Mutating a minibinder against a Pseudomonadota twin-arginine translocation pathway signal protein

The target was a Pseudomonadota protein annotated as twin-arginine translocation pathway signal.

Target sequence: MVLSRRQFLLQGGAVALSLALPLPSRAAVNGKHASLLAAWQLPTAVYQVGVLSWKNTRLSTPYTIDSAVDLPTRPHGLMHLQGDEYLVIARRPGDWIMRLNIQTGDTARTWQDEDRHLNGHSAVHGDCLFTTETDVLTGQGVLGVRHRETFELLDVWPTQGRDPHEMLVLPGGVLGIDEPFLLVANGGIQTHADMGRTQLNHLPMDSSVVAMHPRTGRVLNQWTLRDSRLSLRHMAVHASGVVGIAMQAHHAVEADQEAAPVLALLDEQGLRPVAESIGVNGYAGDIATTPEGFVISCTKNDSAAQFDLQGKLLNTQQAKAACALASRGGEVWLGHQAGEDKNSFALDNHWLLI

Starting binder sequence: MSLRIFVFEDDNVRIVIFIVEFEDDDIDRFLWILIIITVYNGDGTEDIYVWLFVFEIIERNGGDELRLVFFRSFHKRLRRRRRR

Structure prediction before any mutation:
């Protein structure tokens, strides 16, 4: 429930007094038992996607695999379609989109056209499925606009940047935009240059977040950071309307990468990096919401970090190989390596609560 | 991330090779090789040939090993007047 600013301030005072005691219900990393759609690589190097049951975190293996299907290459994005039907998208550069029925194990793959590659994420609005993609010839970021049921390509819309990663479908009233819209994170990695015979250690990056009309592709707004070496990748929207964005640093000097912030916040005041998200080796792998704000997985630092809506660091927890994040009802599930089971599979970077 | 570009061009053909090494979301290392050959036809059209090779770089005791993990090739014919 969203309150007016005045009602929130009045109720916030009462809530603050009632919460003068330690907060007992902070979002828990590795929450209660849940079923997750997840991906992994077997010791045989085969990639799979399937249903994983998360259990008590005190076990050396805190989950069991309920079902799995083999994949031709590494997957990335996972999205619920309807009922037992889910979408799995190949990791960038990718050439397949797969419909999966988690009850029957049935799959149907759609192969990508030769002149574009998939970047691993999707969203649904109205009758359309949207996929983030790159034009192979130009390196420009685009959305594949597809029929929701058949995945047939209907149109291609520029994202006004390169290397688009995740996108969200957001309702009207978020970020000062009156109508529903797509929010797309352009990662900004450039693989094409019209330069002479030179060896370049880095190219300029054009990372941005863009808001796009979901029926026309018209650009509604676009935001950038002053530090162009921060790649905006994964996003979560908090109930307050604040968007958290996980970042990965691509600075030419390794020390600058390691010291870089890895969280950005986007609200009606704009896009800004979170100063307190430094010191985790410049890499946030995933993001999810908490009641207080956001949690990110800091994979290169074997940790997860929680922040409030203003970007204040609330908590840091050790979690070996911390990767996939999902949240529901104040609970957080964090994929990580538990125990010393070296014969277990290697969890991938994303999962989805069923 | 590093980028190398090799360009050859005469009146009839342009060859561009992009070689990109970068680290992805999961700390994997990739080598991306993109080859674009443009043939300038006498009728004001051009033929564009594209090859994309993506290798995973796998560290071994004796050095790095490359494993091909993605391949694309295609051709387009476009109308062209002049390039700047």
């Amino acid at each position: 429930m969203v309150l007016s600013r005045r009602q929130f301030l009045l109720q916030g005072g009462a809530v603050a007094l009632s919460l003068a005691l330690p907060l007992p219900s902070r979002a828990a990393v590795n929450g209660k038992h849940a079923s997750l759609l997840a991906a992994w690589q077997l010791p045989t190097a085969v990639y799979q996607v399937g249903v994983l049951s998360w259990k008590n975190t005190r076990l050396s293996t805190p989950y069991t695999i309920d079902s799995a299907v083999d994949l031709p290459t590494r997957p990335h994005g996972l999205m619920h379609l309807q009922g037992d039907e889910y979408l799995v998208i190949a990791r960038r550069p990718g050439d397949w989109i797969m419909r999966l029925n988690i009850q029957t194990g049935d799959t149907a793959r759609t192969w990508q056209d030769e002149d574009r590659h998939l970047n691993g994420h999707s969203a649904v609005h109205g009758d359309c499925l949207f996929t983030t993609e790159t034009d192979v010839l130009t390196g420009q970021g685009v959305l594949g606009v597809r029929h929701r049921e058949t995945f047939e390509l209907l149109d291609v819309w520029p994202t006004q940047g390169r290397d688009p990663h995740e996108m969200l479908v957001l309702p009207g009233g978020v970020l000062g935009i009156d109508e529903p819209f797509l929010l797309v994170a352009n990662g900004g990695i450039q693989t094409h240059a019209d330069m002479g015979r030179t060896q370049l250690n880095h190219l300029p990056m054009d990372s941005s977040v863009v808001a796009m009309h979901p029926r026309t592709g018209r650009v509604l707004n676009q935001w950038t950071l002053r530090d162009s070496r921060l790649s905006l990748r994964h996003m979560a929207v908090h109930a307050s309307g604040v968007v958290g964005i996980a970042m990965q640093a691509h600075h030419a000097v390794e020390a600058d990468q390691e010291a870089a912030p890895v969280l950005a916040l986007l609200d009606e005041q704009g896009l800004r990096p979170v100063a307190e998200s430094i010191g985790v080796n410049g890499y946030a792998g995933d993001i999810a919401t908490t009641p207080e704000g956001f949690v990110i997985s800091c994979t290169k630092n074997d940790s997860a970090a929680q922040f409030d809506l203003q970007g204040k660091l609330l908590n840091t927890q050790q979690a070996k190989a911390a990767c996939a994040l999902a949240s529901r009802g104040g609970e957080v599930w964090l994929g990580h390596q538990a125990g010393e089971d070296k014969n277990s599979f290697a969890l991938d970077n994303h999962w989805l609560l069923i | 991330m590093s980028l190398r570009i090799f360009v050859f061009e005469d009146d009839n053909v342009r060859i561009v090779i992009f070689i990109v090494e970068f680290e992805d979301d999961d700390i994997d290392r990739f080598l991306w090789i993109l080859i674009i050959i443009t043939v300038y036809n006498g009728d004001g059209t051009e033929d564009i040939y594209v090859w994309l090779f993506v290798f995973e770089i796998i560290e071994r005791n004796g050095g790095d090993e490359l494993r091909l993990v993605f391949f694309r090739s295609f051709h387009k014919r476009l109308r062209r007047r002049r390039r700047r």

All structures and binding outcomes here were computed rather than measured, and may be mistaken.

The first trial was p.Asp25Arg/p.Lys76Leu. The binder's loop residue Asp25 had a salt bridge to target Arg233 and hydrogen bonds to Gln248 and Tyr283, while its Lys76, on strand 5, paired with target Asp115. The variant was expected to bind less well than the starting design, which remained the current lead. No reliable complex emerged. Repulsion between arginines or loss of the lysine's pairing could have been responsible.

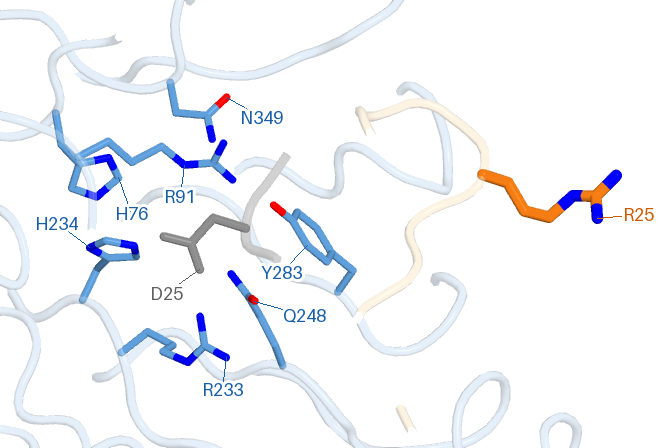
Binder p.Asp25Arg overlaid on the earlier pose near target Arg91, Arg233 and Gln248, with the old side chain gray, the new one orange and target residues blue. The close-ups each come from a single predicted structure, whose polar contacts are dashed; the description keeps to bonds found in a majority of the models.

Next, p.Ser2Tyr changed a strand 1 serine that grazed target Asn201. Predicted binding tied with the current lead, and the mutation was not kept. Tyrosine also only brushed Asn201, so the ring apparently found little to do, although binder Ile5 picked up target Leu200.

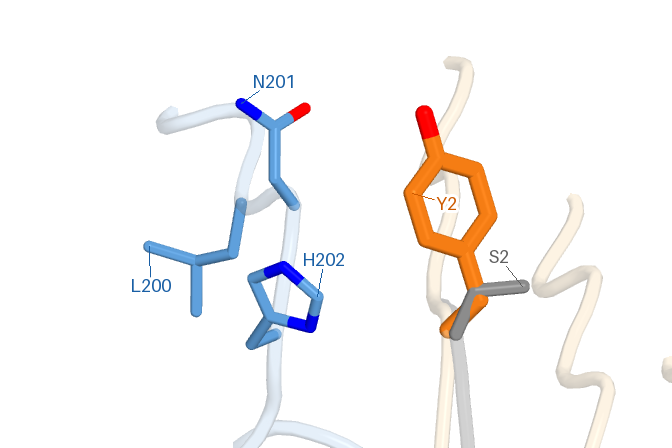
Binder p.Ser2Tyr beside target Leu200, Asn201 and His202.

The mutation p.Phe18Tyr added a hydroxyl to a strand 2 ring lying against target His192 and Ala193. The modelled binder became stickier and took over as the current lead. Tyr18 retained His192, and new packing appeared elsewhere: binder Met1 on target His250, Val20 on Leu203, and Lys76 on Asp115. With no hydrogen bond evident for the hydroxyl, the benefit may have come from a subtle reseating.

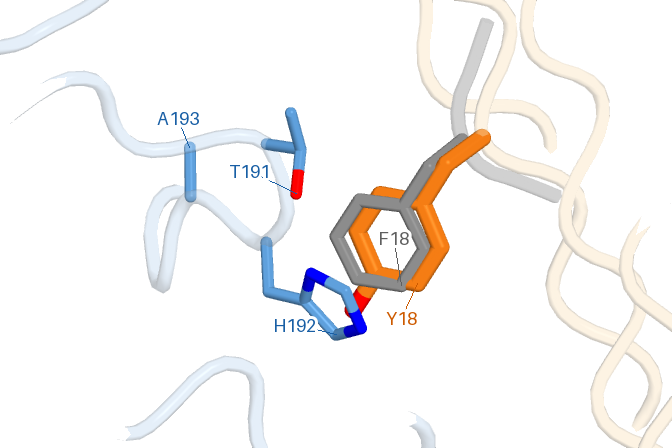
Binder p.Phe18Tyr with target Thr191, His192 and Ala193.

In p.Asp26Asn/p.Leu52Ala, the binder's loop aspartate had rested on target Tyr283 and formed a salt bridge with Lys300, and its strand 4 leucine had packed against target Val136. Binding was predicted to be weaker than the current lead's. Asn26 merely skimmed target Thr299 and Asn349, and Ala52 hardly reached Val136. The binder gained contacts with target Gln41 and Tyr47, but its Met1 lost its packing and its Leu3 a backbone hydrogen bond to target Leu200. Removing either charge or hydrophobic bulk might have shifted the pose.

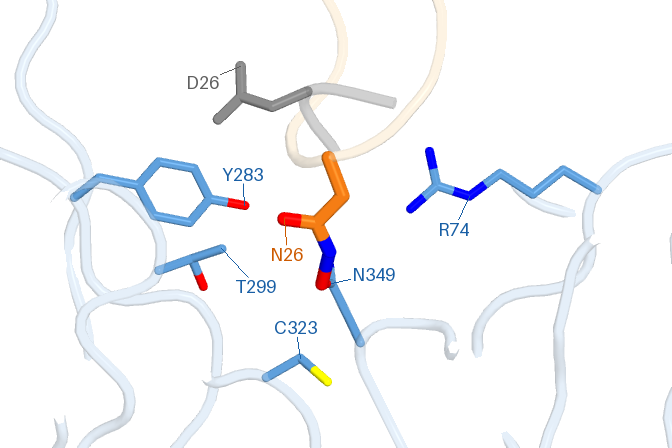
Binder p.Asp26Asn near target Tyr283, Thr299 and Asn349, with the old binder overlaid on the new pose.

The p.Arg4Lys trial altered a strand 1 residue leaning on target Gln199. Computed affinity held level, and the current lead stood. Lysine made the same contact, suggesting that either long, basic side chain served.

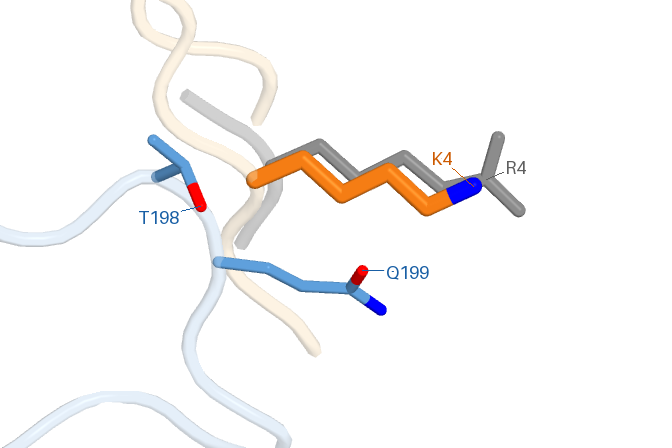
Binder p.Arg4Lys next to target Thr198 and Gln199.

Then came p.Ile36Val/p.Arg72Gln. Binder Ile36, on strand 3, packed against target Leu137. Binder Arg72, on strand 5, formed a salt bridge with target Asp95, lay against Glu114 and hydrogen-bonded to the backbone of Glu114 and Arg116. The outcome was a steep decline in predicted binding, with no dependable pose. Neutral glutamine could not have supplied the salt bridge, but the smaller valine may also have contributed.

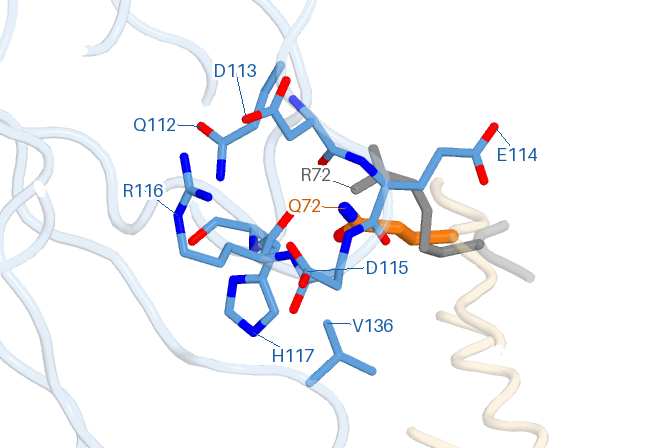
Binder p.Arg72Gln overlaid on the earlier pose by target Glu114, Asp115 and Arg116.

With p.Asp25Tyr, the binder exchanged an aspartate that in the current lead paired with target Arg91 and Arg233 and hydrogen-bonded to Gln248, Tyr283 and Asn349. The variant was expected to equal the current lead and was not adopted. Tyrosine packed against target Arg74 instead, perhaps compensating, as aromatic rings often sit well against arginine. Despite its polar network, this position did not seem to require an acid.

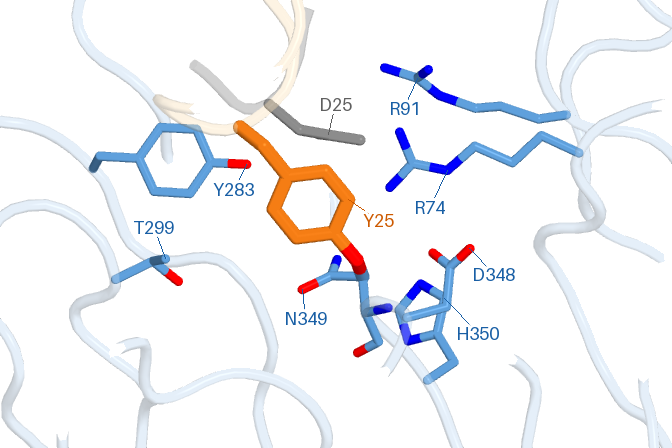
Binder p.Asp25Tyr among target Arg74, Arg91 and Tyr283.

The p.Lys76Gly trial removed the binder side chain that lay against target Asp115 and paired with its charge. The predicted advantage went to the current lead by a wide margin, and the variant could not be placed reliably. Glycine offers no salt bridge and tends to destabilize strands. The result suggested that losing Lys76 had also mattered in the first trial.

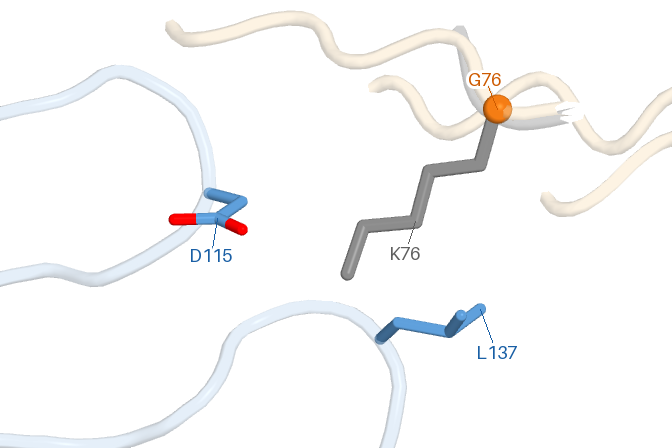
Binder p.Lys76Gly overlaid on the earlier pose near target Asp115 and Leu137.

In p.Arg72Lys, the binder arginine linking target Asp95 to the backbone of Glu114 and Arg116 became another basic residue. The modelled binder was far less sticky than the current lead and had no convincing pose. Charge alone was apparently insufficient, perhaps because lysine lacks the reach and the broad, flat hydrogen-bonding group of arginine.

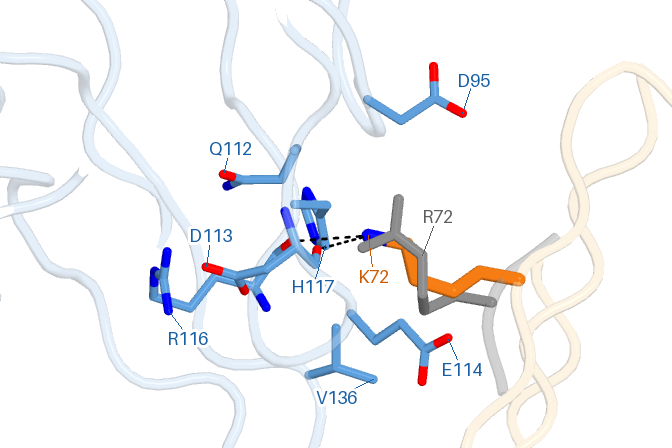
Binder p.Arg72Lys with target Asp95, Glu114 and Arg116.

The pair p.Arg4Ser/p.Val54Phe changed the binder's contact with target Gln199 and a strand 4 valine resting on target Pro93. Much weaker binding than the current lead's was predicted, and the pose was uncertain. Phenylalanine may have crowded Pro93, or serine may have been too short to do what arginine and lysine did; the trial could not separate these.

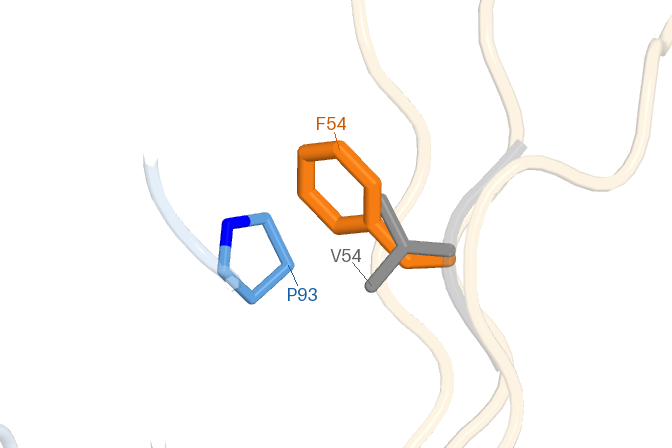
Binder p.Val54Phe beside target Pro93.

The mutation p.Arg72Asn returned to the binder's partner for target Asp95 and the neighboring Glu114 and Arg116 backbone. Computed affinity fell far below the current lead's, without a trustworthy complex. Short and neutral, asparagine probably could not span those groups.

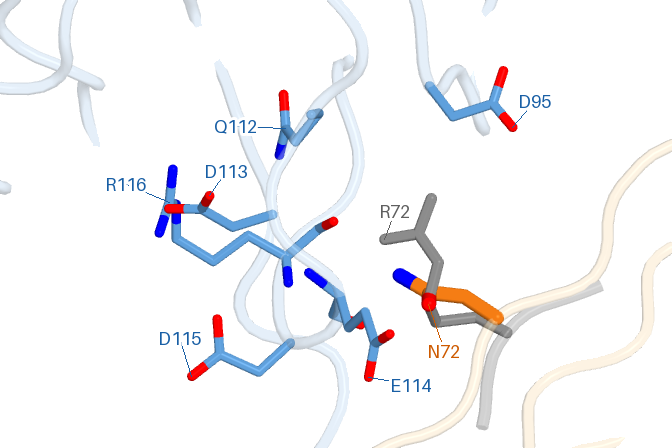
Binder p.Arg72Asn overlaid on the earlier pose near target Asp95, Glu114 and Arg116.

Next, p.Glu56Leu replaced a strand 4 glutamate that had no persistent contact with the target. The result was a sharp drop in predicted binding from the current lead, and no settled pose. The contacts did not explain it.

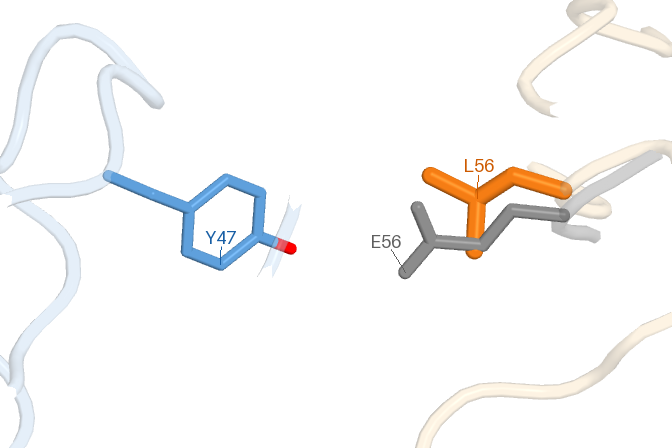
Binder p.Glu56Leu overlaid on the earlier pose near target Tyr47.

The p.Ile5Val trial shortened a strand 1 residue that packed against target Ala193 and Gly196 and shared a backbone hydrogen bond with Thr198. This variant was expected to surpass the current lead and replaced it. Val5 kept the backbone bond but lost the packing. A smaller side chain may have let the strand settle more comfortably, though no new contact demonstrated that.

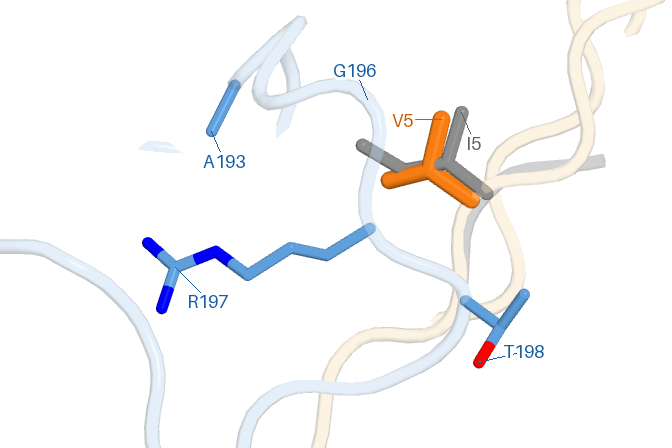
Binder p.Ile5Val with target Ala193, Gly196 and Thr198.

With p.Glu23Arg, a strand 2 residue paired with target Lys300 had its charge reversed. Predicted binding came out even, leaving the current lead in place. Arg23 only grazed target His250, while binder Phe30 lost target Arg91 and binder Arg72 lost its hydrogen bond to the target's Glu114 backbone. These contacts, like the Glu23 salt bridge, seemed dispensable.

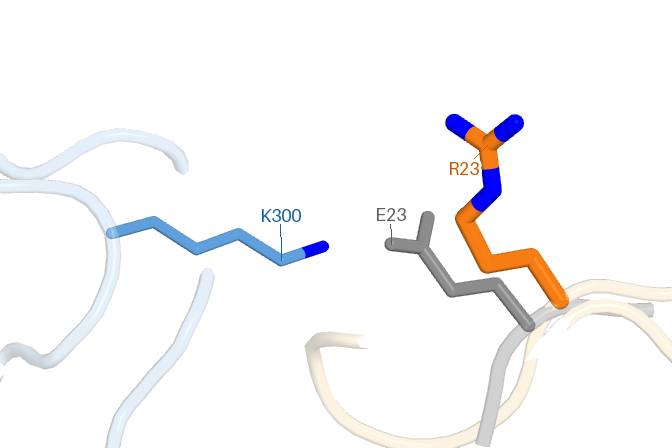
Binder p.Glu23Arg near target Lys300.

The mutation p.Phe22Tyr modified a strand 2 ring resting on target Leu203. The modelled binder was no more or less sticky than the current lead, so phenylalanine stayed. Tyrosine preserved the packing, and its hydroxyl appeared to add nothing.

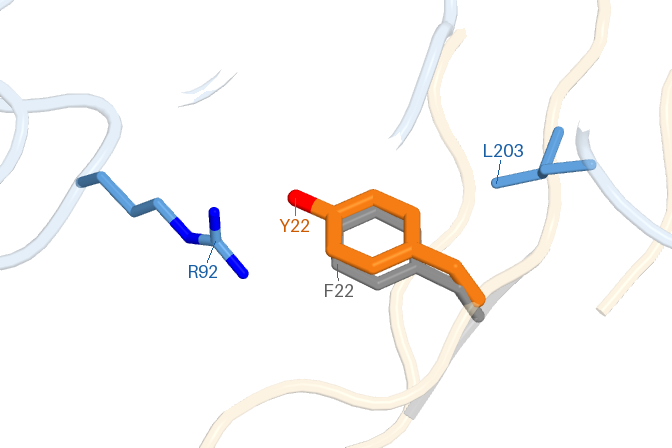
Binder p.Phe22Tyr with target Arg92 and Leu203.

In p.Val20Thr/p.Leu34Val, the binder's strand 2 valine had touched target Thr191 and Leu203, and its strand 3 leucine had touched target His192. Stronger binding was predicted, and the variant became the current lead. Thr20 kept only Thr191, and Val34 stayed on His192. Binder Leu3 gained target Pro204, Phe22 gained Ile189, and Val50 replaced Ile48 against Leu137, while binder Arg72 and Lys76 lost some contact but kept their salt bridges. Both new residues are compact and favor strands, which may have improved the sheet's fit, but neither could be credited alone.

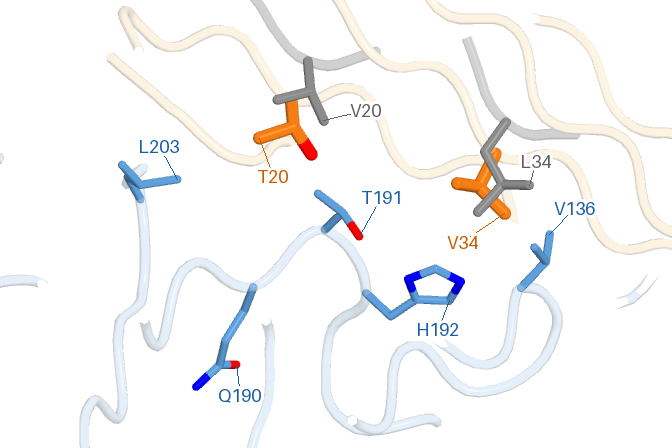
Binder p.Val20Thr/p.Leu34Val around target Thr191, His192 and Leu203.

The p.Arg72Val trial changed the binder arginine that still paired with target Asp95 and lay against Glu114. Computed affinity was greatly diminished relative to the current lead, and no credible pose remained. Valine suits a strand, but presumably lacked both the length and the charge to engage Asp95.

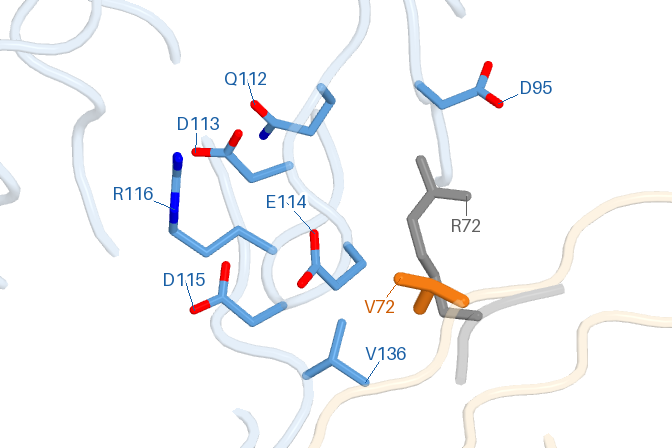
Binder p.Arg72Val overlaid on the earlier pose by target Asp95, Glu114 and Arg116.

The best design overall carried p.Ile5Val/p.Phe18Tyr/p.Val20Thr/p.Leu34Val. It had a confidently modelled interface and was predicted to bind far better than the starting design.

Final binder sequence: MSLRVFVFEDDNVRIVIYITEFEDDDIDRFLWIVIIITVYNGDGTEDIYVWLFVFEIIERNGGDELRLVFFRSFHKRLRRRRRR

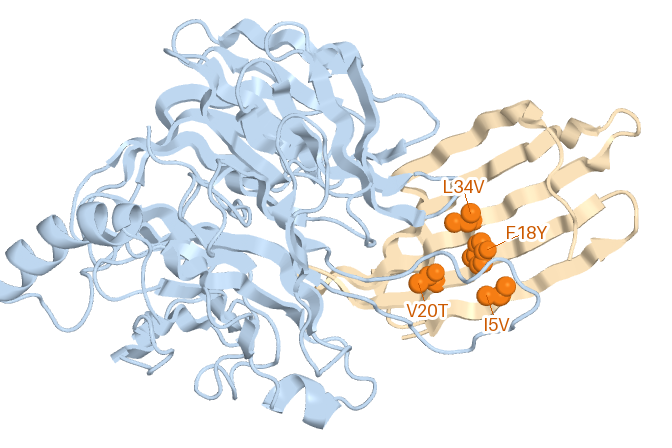
The whole final complex, with the target pale blue, the binder pale orange and side chains differing from the start as orange spheres.

The predictions favored a binder sheet with basic residues on strand 5: arginine specifically at position 72, facing target Asp95 and Glu114, and lysine at 76, facing Asp115. Across the interface, binder Asp24, Asp25 and Asp28 met the target's basic patch of Arg74, Arg91, Arg92 and Arg233, although tyrosine was tolerated at 25. Between these charged regions, binder Trp32, Val54 and Phe70 covered target Pro93, and binder Ile36, Val50, Leu52 and Phe74 covered target Val136 and Leu137.

Along the target loop from Thr191 to Thr198, the predictions preferred tyrosine at binder position 18 and compact, branched side chains: valine at 5, and threonine at 20 together with valine at 34. They argued against replacing binder Arg72, even with lysine, stripping Lys76, or putting leucine in place of Glu56. Neutralizing Asp26, shrinking Arg4, Ile36 or Leu52, enlarging Val54 and placing arginine at 25 were also suspect, but each was tested only alongside another mutation.